User: The target is ribosomal silencing factor RsfS from Liquorilactobacillus.

Target sequence: MKNLKLLKTIVNAADDKHAEDIVILDVQQLTAVADQFVIMQADSQRQVQAIAEEIEEKVTAEDYQISQIDGKNSKSWVLIDLGDVIVHIFQTETRKFYNLEKLWSQAPQLDLGQLTE

Starting minibinder: QFPIPGYLGAQILKEGVKKNPDALSSEEKSNLIEFVDKRIIDVLSDKSDSEKRRKALEALIELKSYLEQN

Backbone model:
């Protein structure tokens, strides 16, 4: 699995802040934008912010570089660009509206069981 | 309110719609076009970095084009 250590860091940080419904899409064969999308949700803007901050803290502690973070002001859809991996943190209603999993349904979903340790 | 975050958000939506244009219903497409139009107006009003602004605008215009083809 490409980017396994980074994906573990992201998922564990998200779990620590109780992110819900974490899905990882393998987009390597579909786009040049990234290798994986990590998609998750939270019920409030405050929780979205807390998740984003925890992920930022943990990935930088592991010496990964953040290229940019978008959407921090609205906290409705926060994007963390880590180069090979893009993290999507949605407020629940925003996730339902954009439905990225439906748009990107050709991408295989990766098994989270290998990432939660 | 469902703001599209930056150039990258617009690009991801654009590529997703291009690859799977039938994923959205006509109503969902109309709703997304409305938000894309609002985001284009916001980008045109923004005094930020002109390169990031131009990339975001291009992606949003392309996204709108793909949404309107169906």
């Amino acid at each position: 699995m490409k980017n396994l250590k980074l994906l573990k860091t992201i998922v564990n940080a998200a779990d620590d802040k109780h992110a819900e419904d974490i899905v990882i899409l393998d987009v390597q064969q579909l786009t040049a934008v990234a290798d994986q999308f990590v998609i998750m949700q939270a019920d409030s803007q405050r929780q979205v912010q807390a998740i984003a901050e925890e992920i930022e803290e943990k990935v930088t502690a592991e010496d990964y570089q953040i290229s940019q973070i978008d959407g921090k002001n609205s906290k409705s859809w926060v994007l963390i660009d880590l180069g090979d991996v893009i993290v999507h943190i949605f407020q629940t209603e925003t996730r339902k509206f954009y439905n990225l999993e439906k748009l990107w349904s050709q991408a295989p979903q990766l098994d989270l069981g290998q990432l939660t340790e | 309110q469902f703001p599209i975050p930056g150039y990258l958000g617009a690009q991801i939506l654009k590529e997703g719609v291009k690859k799977n244009p039938d994923a959205l219903s006509s109503e969902e497409k109309s709703n997304l076009i409305e938000f894309v139009d609002k985001r284009i107006i916001d980008v045109l009003s923004d005094k930020s970095d002109s390169e990031k602004r131009r990339k975001a605008l291009e992606a949003l215009i392309e996204l709108k084009s793909y949404l309107e083809q169906n």

Model: All structures and changes in binding discussed here are computed predictions, unconfirmed by measurement.

User: What do the binder mutations I12P, A23Q, L24I and N31E do in the first round?

Model: Predicted affinity falls sharply, so the starting design remains the template. Originally, binder I12 nestles among target F37, I86, H88, L100 and W104, while the other three reach target K102, L103 and F97. The mutant cannot be placed reliably. Proline may disrupt helix 1, but no single mutation can be blamed.

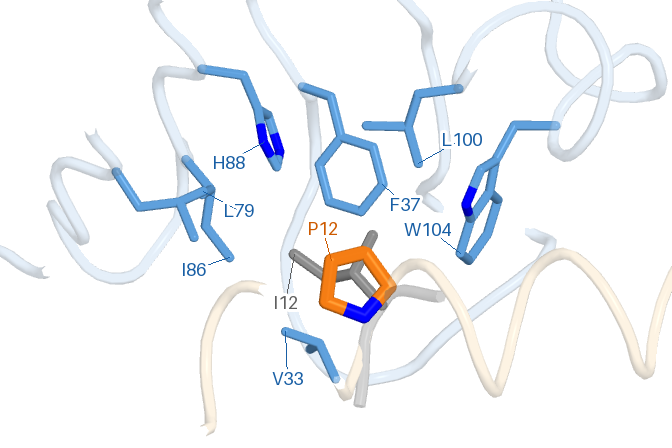
I12P near target F37, I86, H88 and W104, with the old side chain gray, the new one orange and target residues blue. These views use one predicted model apiece and draw its polar contacts as dashes; a bond that most other predictions lack is treated as absent in the text.

User: What about F35A in helix 2?

Model: It ranks far higher and becomes the template. Alanine still touches target F97, and binder A23 loses its contact with target L103. No new contact explains the gain; perhaps the bulky ring fits poorly beside F97.

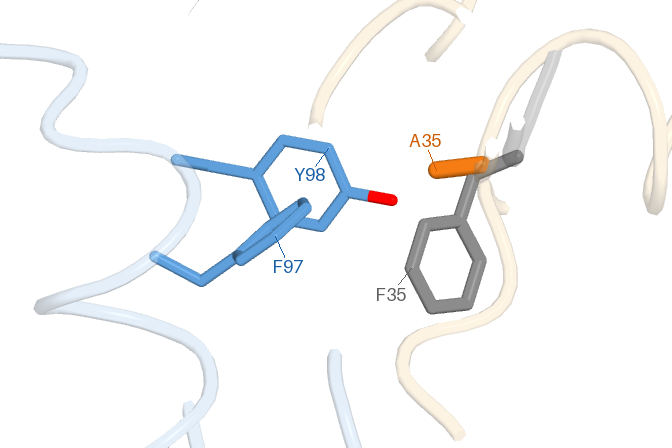
F35A beside target F97 and Y98.

User: And N31D, a turn earlier?

Model: It is predicted to be harmless, and the template stays. Both side chains rest against target F97, suggesting that their similar shape matters more than charge.

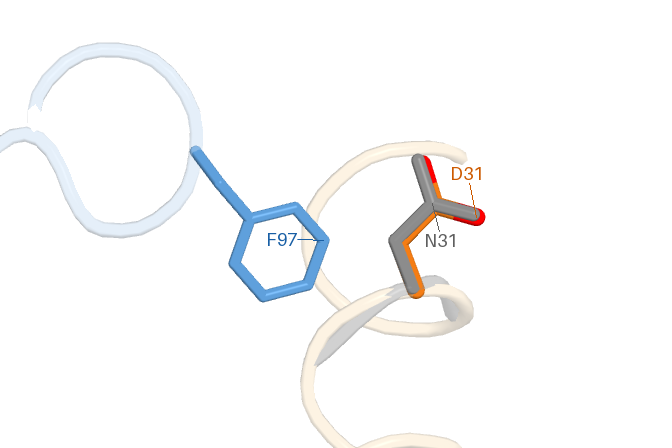
N31D beside target F97.

User: How does K52R in helix 3 fare?

Model: The ranking hardly moves, so lysine stays. Arginine forms a salt bridge with target D70 where lysine has no steady partner, yet the added pairing brings no clear benefit.

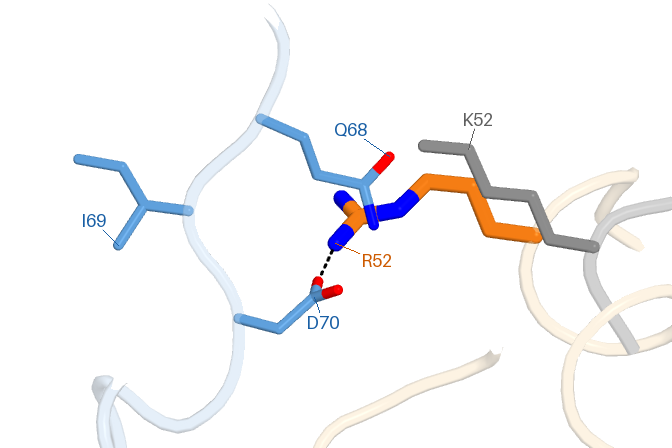
K52R near target Q68, I69 and D70.

User: What happens with I4F in the opening loop?

Model: Predicted affinity falls, and the template keeps isoleucine. Either residue leans on target Y98, but binder I12 loses target L100 while binder A23 regains target L103. The larger ring may shift how the binder sits.

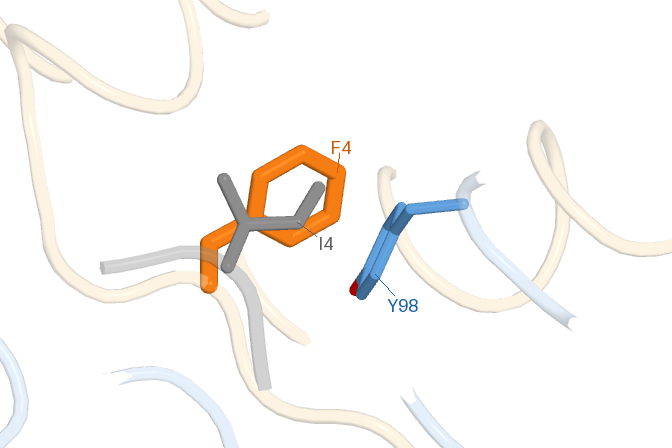
I4F beside target Y98.

User: What about a round combining F2T, P3I, G16I and N31M?

Model: It ranks far lower and is discarded. In the loop, T2 loses target E93, T94 and the backbone hydrogen bond to Y98, while I3 leaves target S74. M31 retains target F97. In helix 1, I16 presses against target L103 and W104, and binder I12 loses target L100 and W104. New backbone bonds to target D70 apparently cannot compensate, though the individual effects are inseparable.

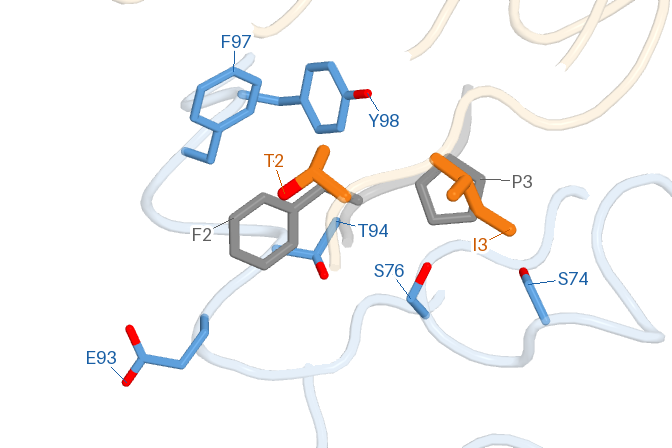
F2T and P3I near target S74, T94, F97 and Y98.

User: And R39E in helix 2?

Model: This mutation is predicted to be helpful and joins F35A in the template. Neither residue steadily touches the target, so contacts do not explain it. The charge reversal might improve longer-range electrostatics or the binder's own stability.

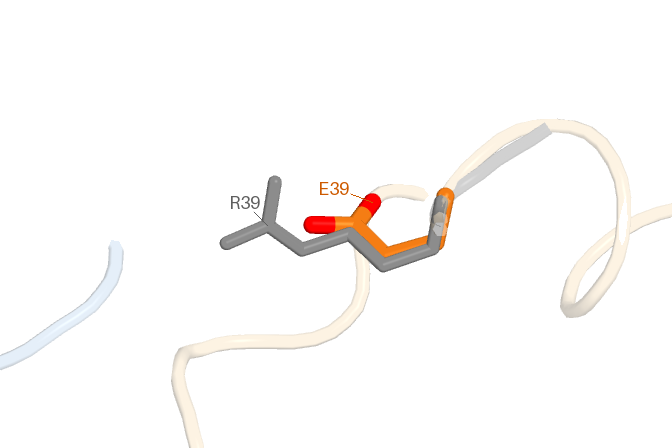
R39E, with no target residue close enough to draw.

User: What does G16H do?

Model: Predicted affinity falls steeply, so glycine stays. Glycine only grazes target L103 and W104, whereas histidine lies against both and hydrogen-bonds to the L103 backbone. However, binder I12 loses target H88 and its backbone bond to W104, and binder E15 loses W104 too. As may also happen with G16I, added bulk seems to displace neighbouring contacts.

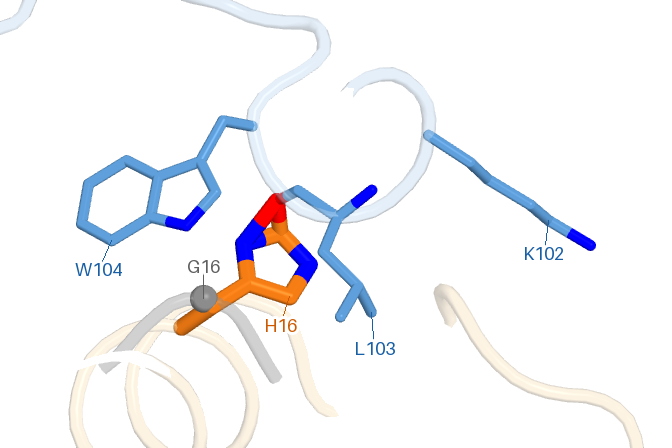
G16H near target K102, L103 and W104.

User: How about L8I in helix 1?

Model: It ranks about the same, leaving the template unchanged. Isoleucine keeps target L79 and D81 but loses I86, and binder I12 loses target H88. Either aliphatic shape appears acceptable.

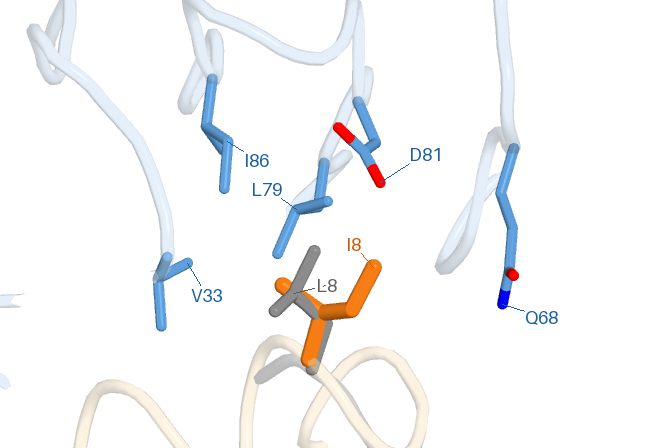
L8I near target L79, D81 and I86.

User: And G9Y next door?

Model: It is predicted to be very harmful and is dropped. Glycine just brushes target W77 and L79. Tyrosine contacts both and hydrogen-bonds to the target backbone at D70, G71 and W77. Meanwhile, binder P3 loses target S74, and binder P5 loses W77 and L79, suggesting that the ring crowds out the opening loop.

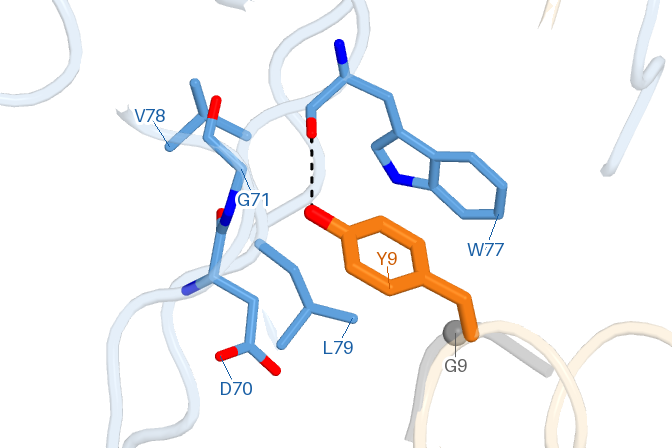
G9Y near target D70, G71, W77 and L79.

User: What comes of F2Y, G9Q, A23R and L32I together?

Model: The design ranks far lower, and the template holds. R23 adds a hydrogen bond to target S105, and I32 adds contact with target F97, but Y2 keeps only F97. Q9 settles against target D70, W77 and L79, while binder I4 loses target Y98 and binder P5 loses D70. Filling position 9 may again disturb the loop, although this round does not isolate it.

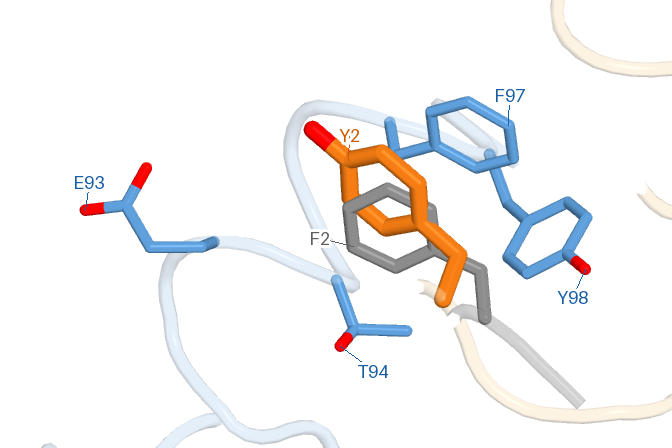
F2Y near target E93, T94, F97 and Y98.

User: What about L8I, K19L, P21I and A23L, all in helix 1?

Model: Predicted affinity rises, and all four enter the template. I8 again loses target I86. L19 gives up a hydrogen bond to target L30 but still lies against L30 and W104, a hydrophobic patch that plausibly suits leucine. L23 keeps only its backbone bond to target K102. I21 has no steady contact, though replacing proline may regularize the helix. Nearby, binder N20 gains hydrogen bonds to target L103 and Q106. The credit belongs to the set.

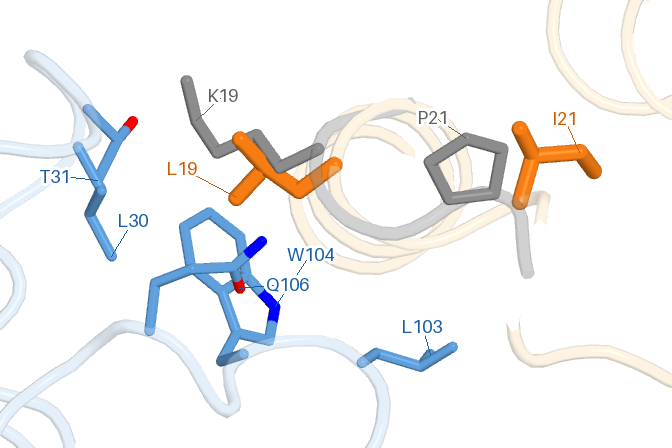
K19L and P21I with target L30, W104 and Q106.

User: Does S48K change anything?

Model: Predicted affinity holds steady, and serine stays. Neither residue at this loop position makes lasting contact with the target.

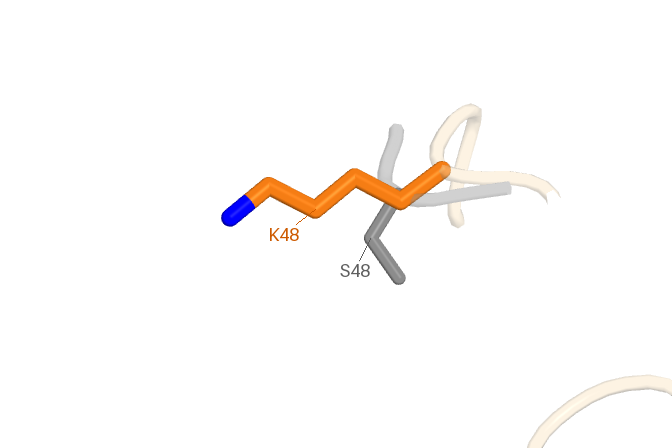
S48K, with no target residue near enough to show.

User: And N20S?

Model: It ranks level with the template and is not adopted. Serine keeps the hydrogen bonds to the target backbone at K102 and L103 but loses those to S105 and Q106, which therefore look dispensable.

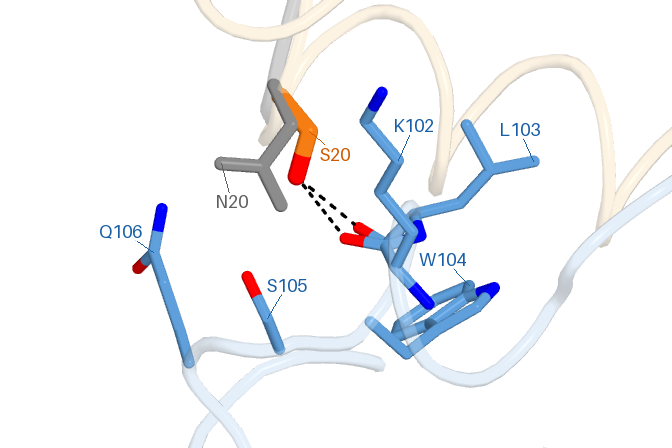
N20S near target K102, L103, S105 and Q106.

User: How does F2P do?

Model: The swap is predicted to be harmless, though phenylalanine stays. Proline preserves contact with target T94, F97 and Y98, including the backbone bond to Y98, so an aromatic ring seems unnecessary.

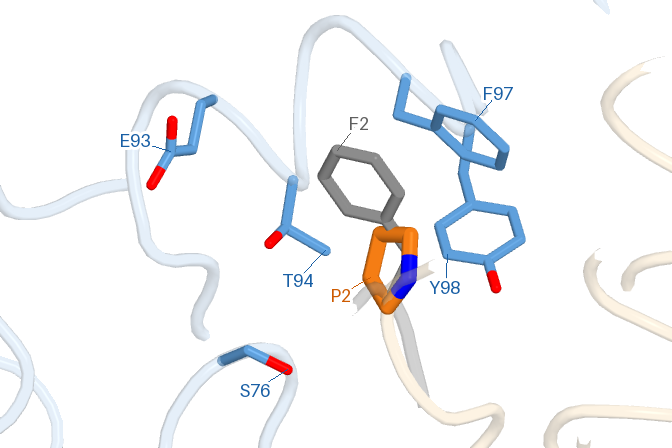
F2P near target T94, F97 and Y98.

User: What about P3D, Y7R, N20Q and L24Q?

Model: Predicted affinity falls a long way, and none is kept. D3 still meets target S74, while R7 loses a faint contact with target Q68. Q20 loses its bonds to target K102, L103 and Q106, Q24 scarcely reaches L103, and binder L23 loses its bond to K102. A loosened hold on this target segment is a plausible cause.

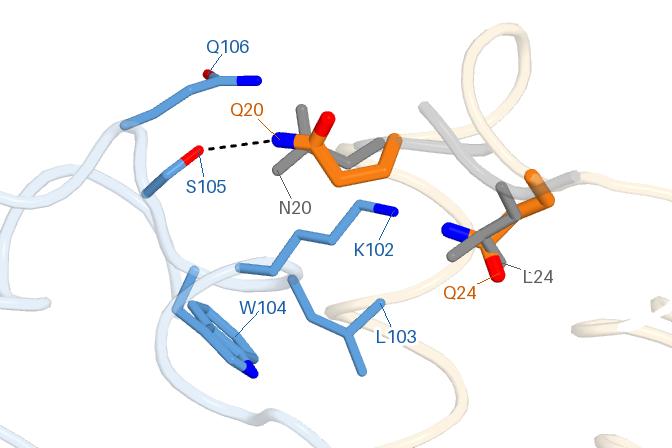
N20Q and L24Q near target K102, L103 and S105.

User: And F2Y, A35V, S48K and K52R?

Model: The ranking is essentially unchanged, as is the template. Y2 keeps phenylalanine's contacts, V35 touches target F97, and K48 has no steady partner. R52 trades the hydrogen bond that lysine now makes to target Q68 for a salt bridge with target D70. Tyrosine's tolerance here suggests that F2Y was not the main problem in its earlier combination.

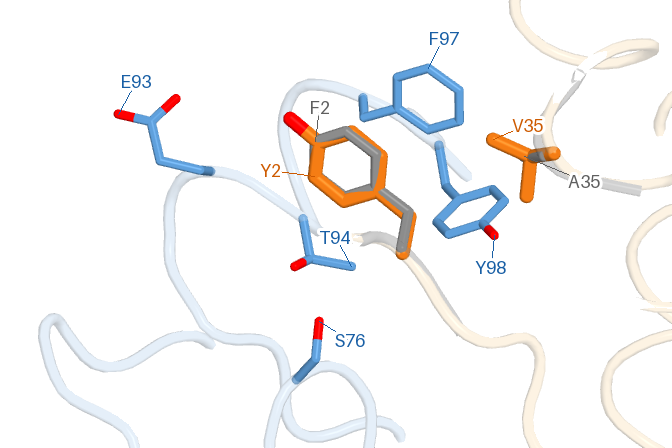
F2Y and A35V near target T94, F97 and Y98.

User: Which design is best overall?

Model: The one carrying L8I, K19L, P21I, A23L, F35A and R39E ranks far higher than the start, with a confidently predicted interface.

Its sequence: QFPIPGYIGAQILKEGVKLNIDLLSSEEKSNLIEAVDKEIIDVLSDKSDSEKRRKALEALIELKSYLEQN

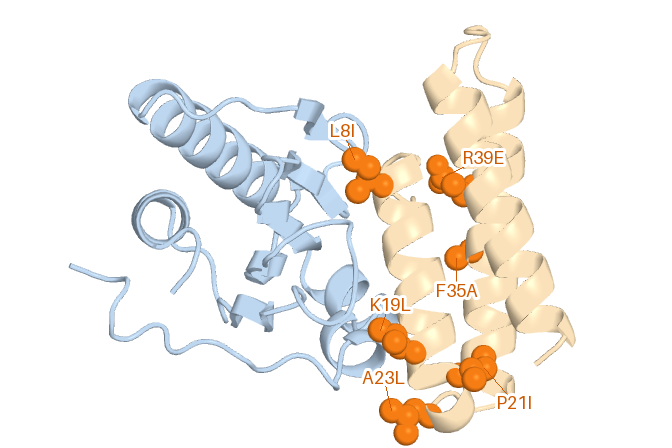
The final complex, with the target pale blue, the binder pale orange and side chains that differ from the start as orange spheres.

User: What does this target want from a binder?

Model: The predictions favor a hydrophobic face on helix 1: leucine or isoleucine at 8 against target L79, I12 among target F37, I86 and W104, and L13 against target W77 and Y98. Binder V17 and L24 cover target L103, and leucine fits at 19. Position 20 suits a short polar residue, asparagine or serine, bonding to the target backbone at K102 and L103.

Around target F97 and Y98, the predictions accept phenylalanine, proline or tyrosine at binder position 2, prefer isoleucine to phenylalanine at 4, and favor a small residue at 35. Away from the interface, they prefer glutamate to arginine at 39.

They argue against enlarging binder G9 or G16 and, less certainly, against proline at 12 or glutamine at 20 and 24. Extra hydrogen bonds bring no predicted benefit when they displace existing packing.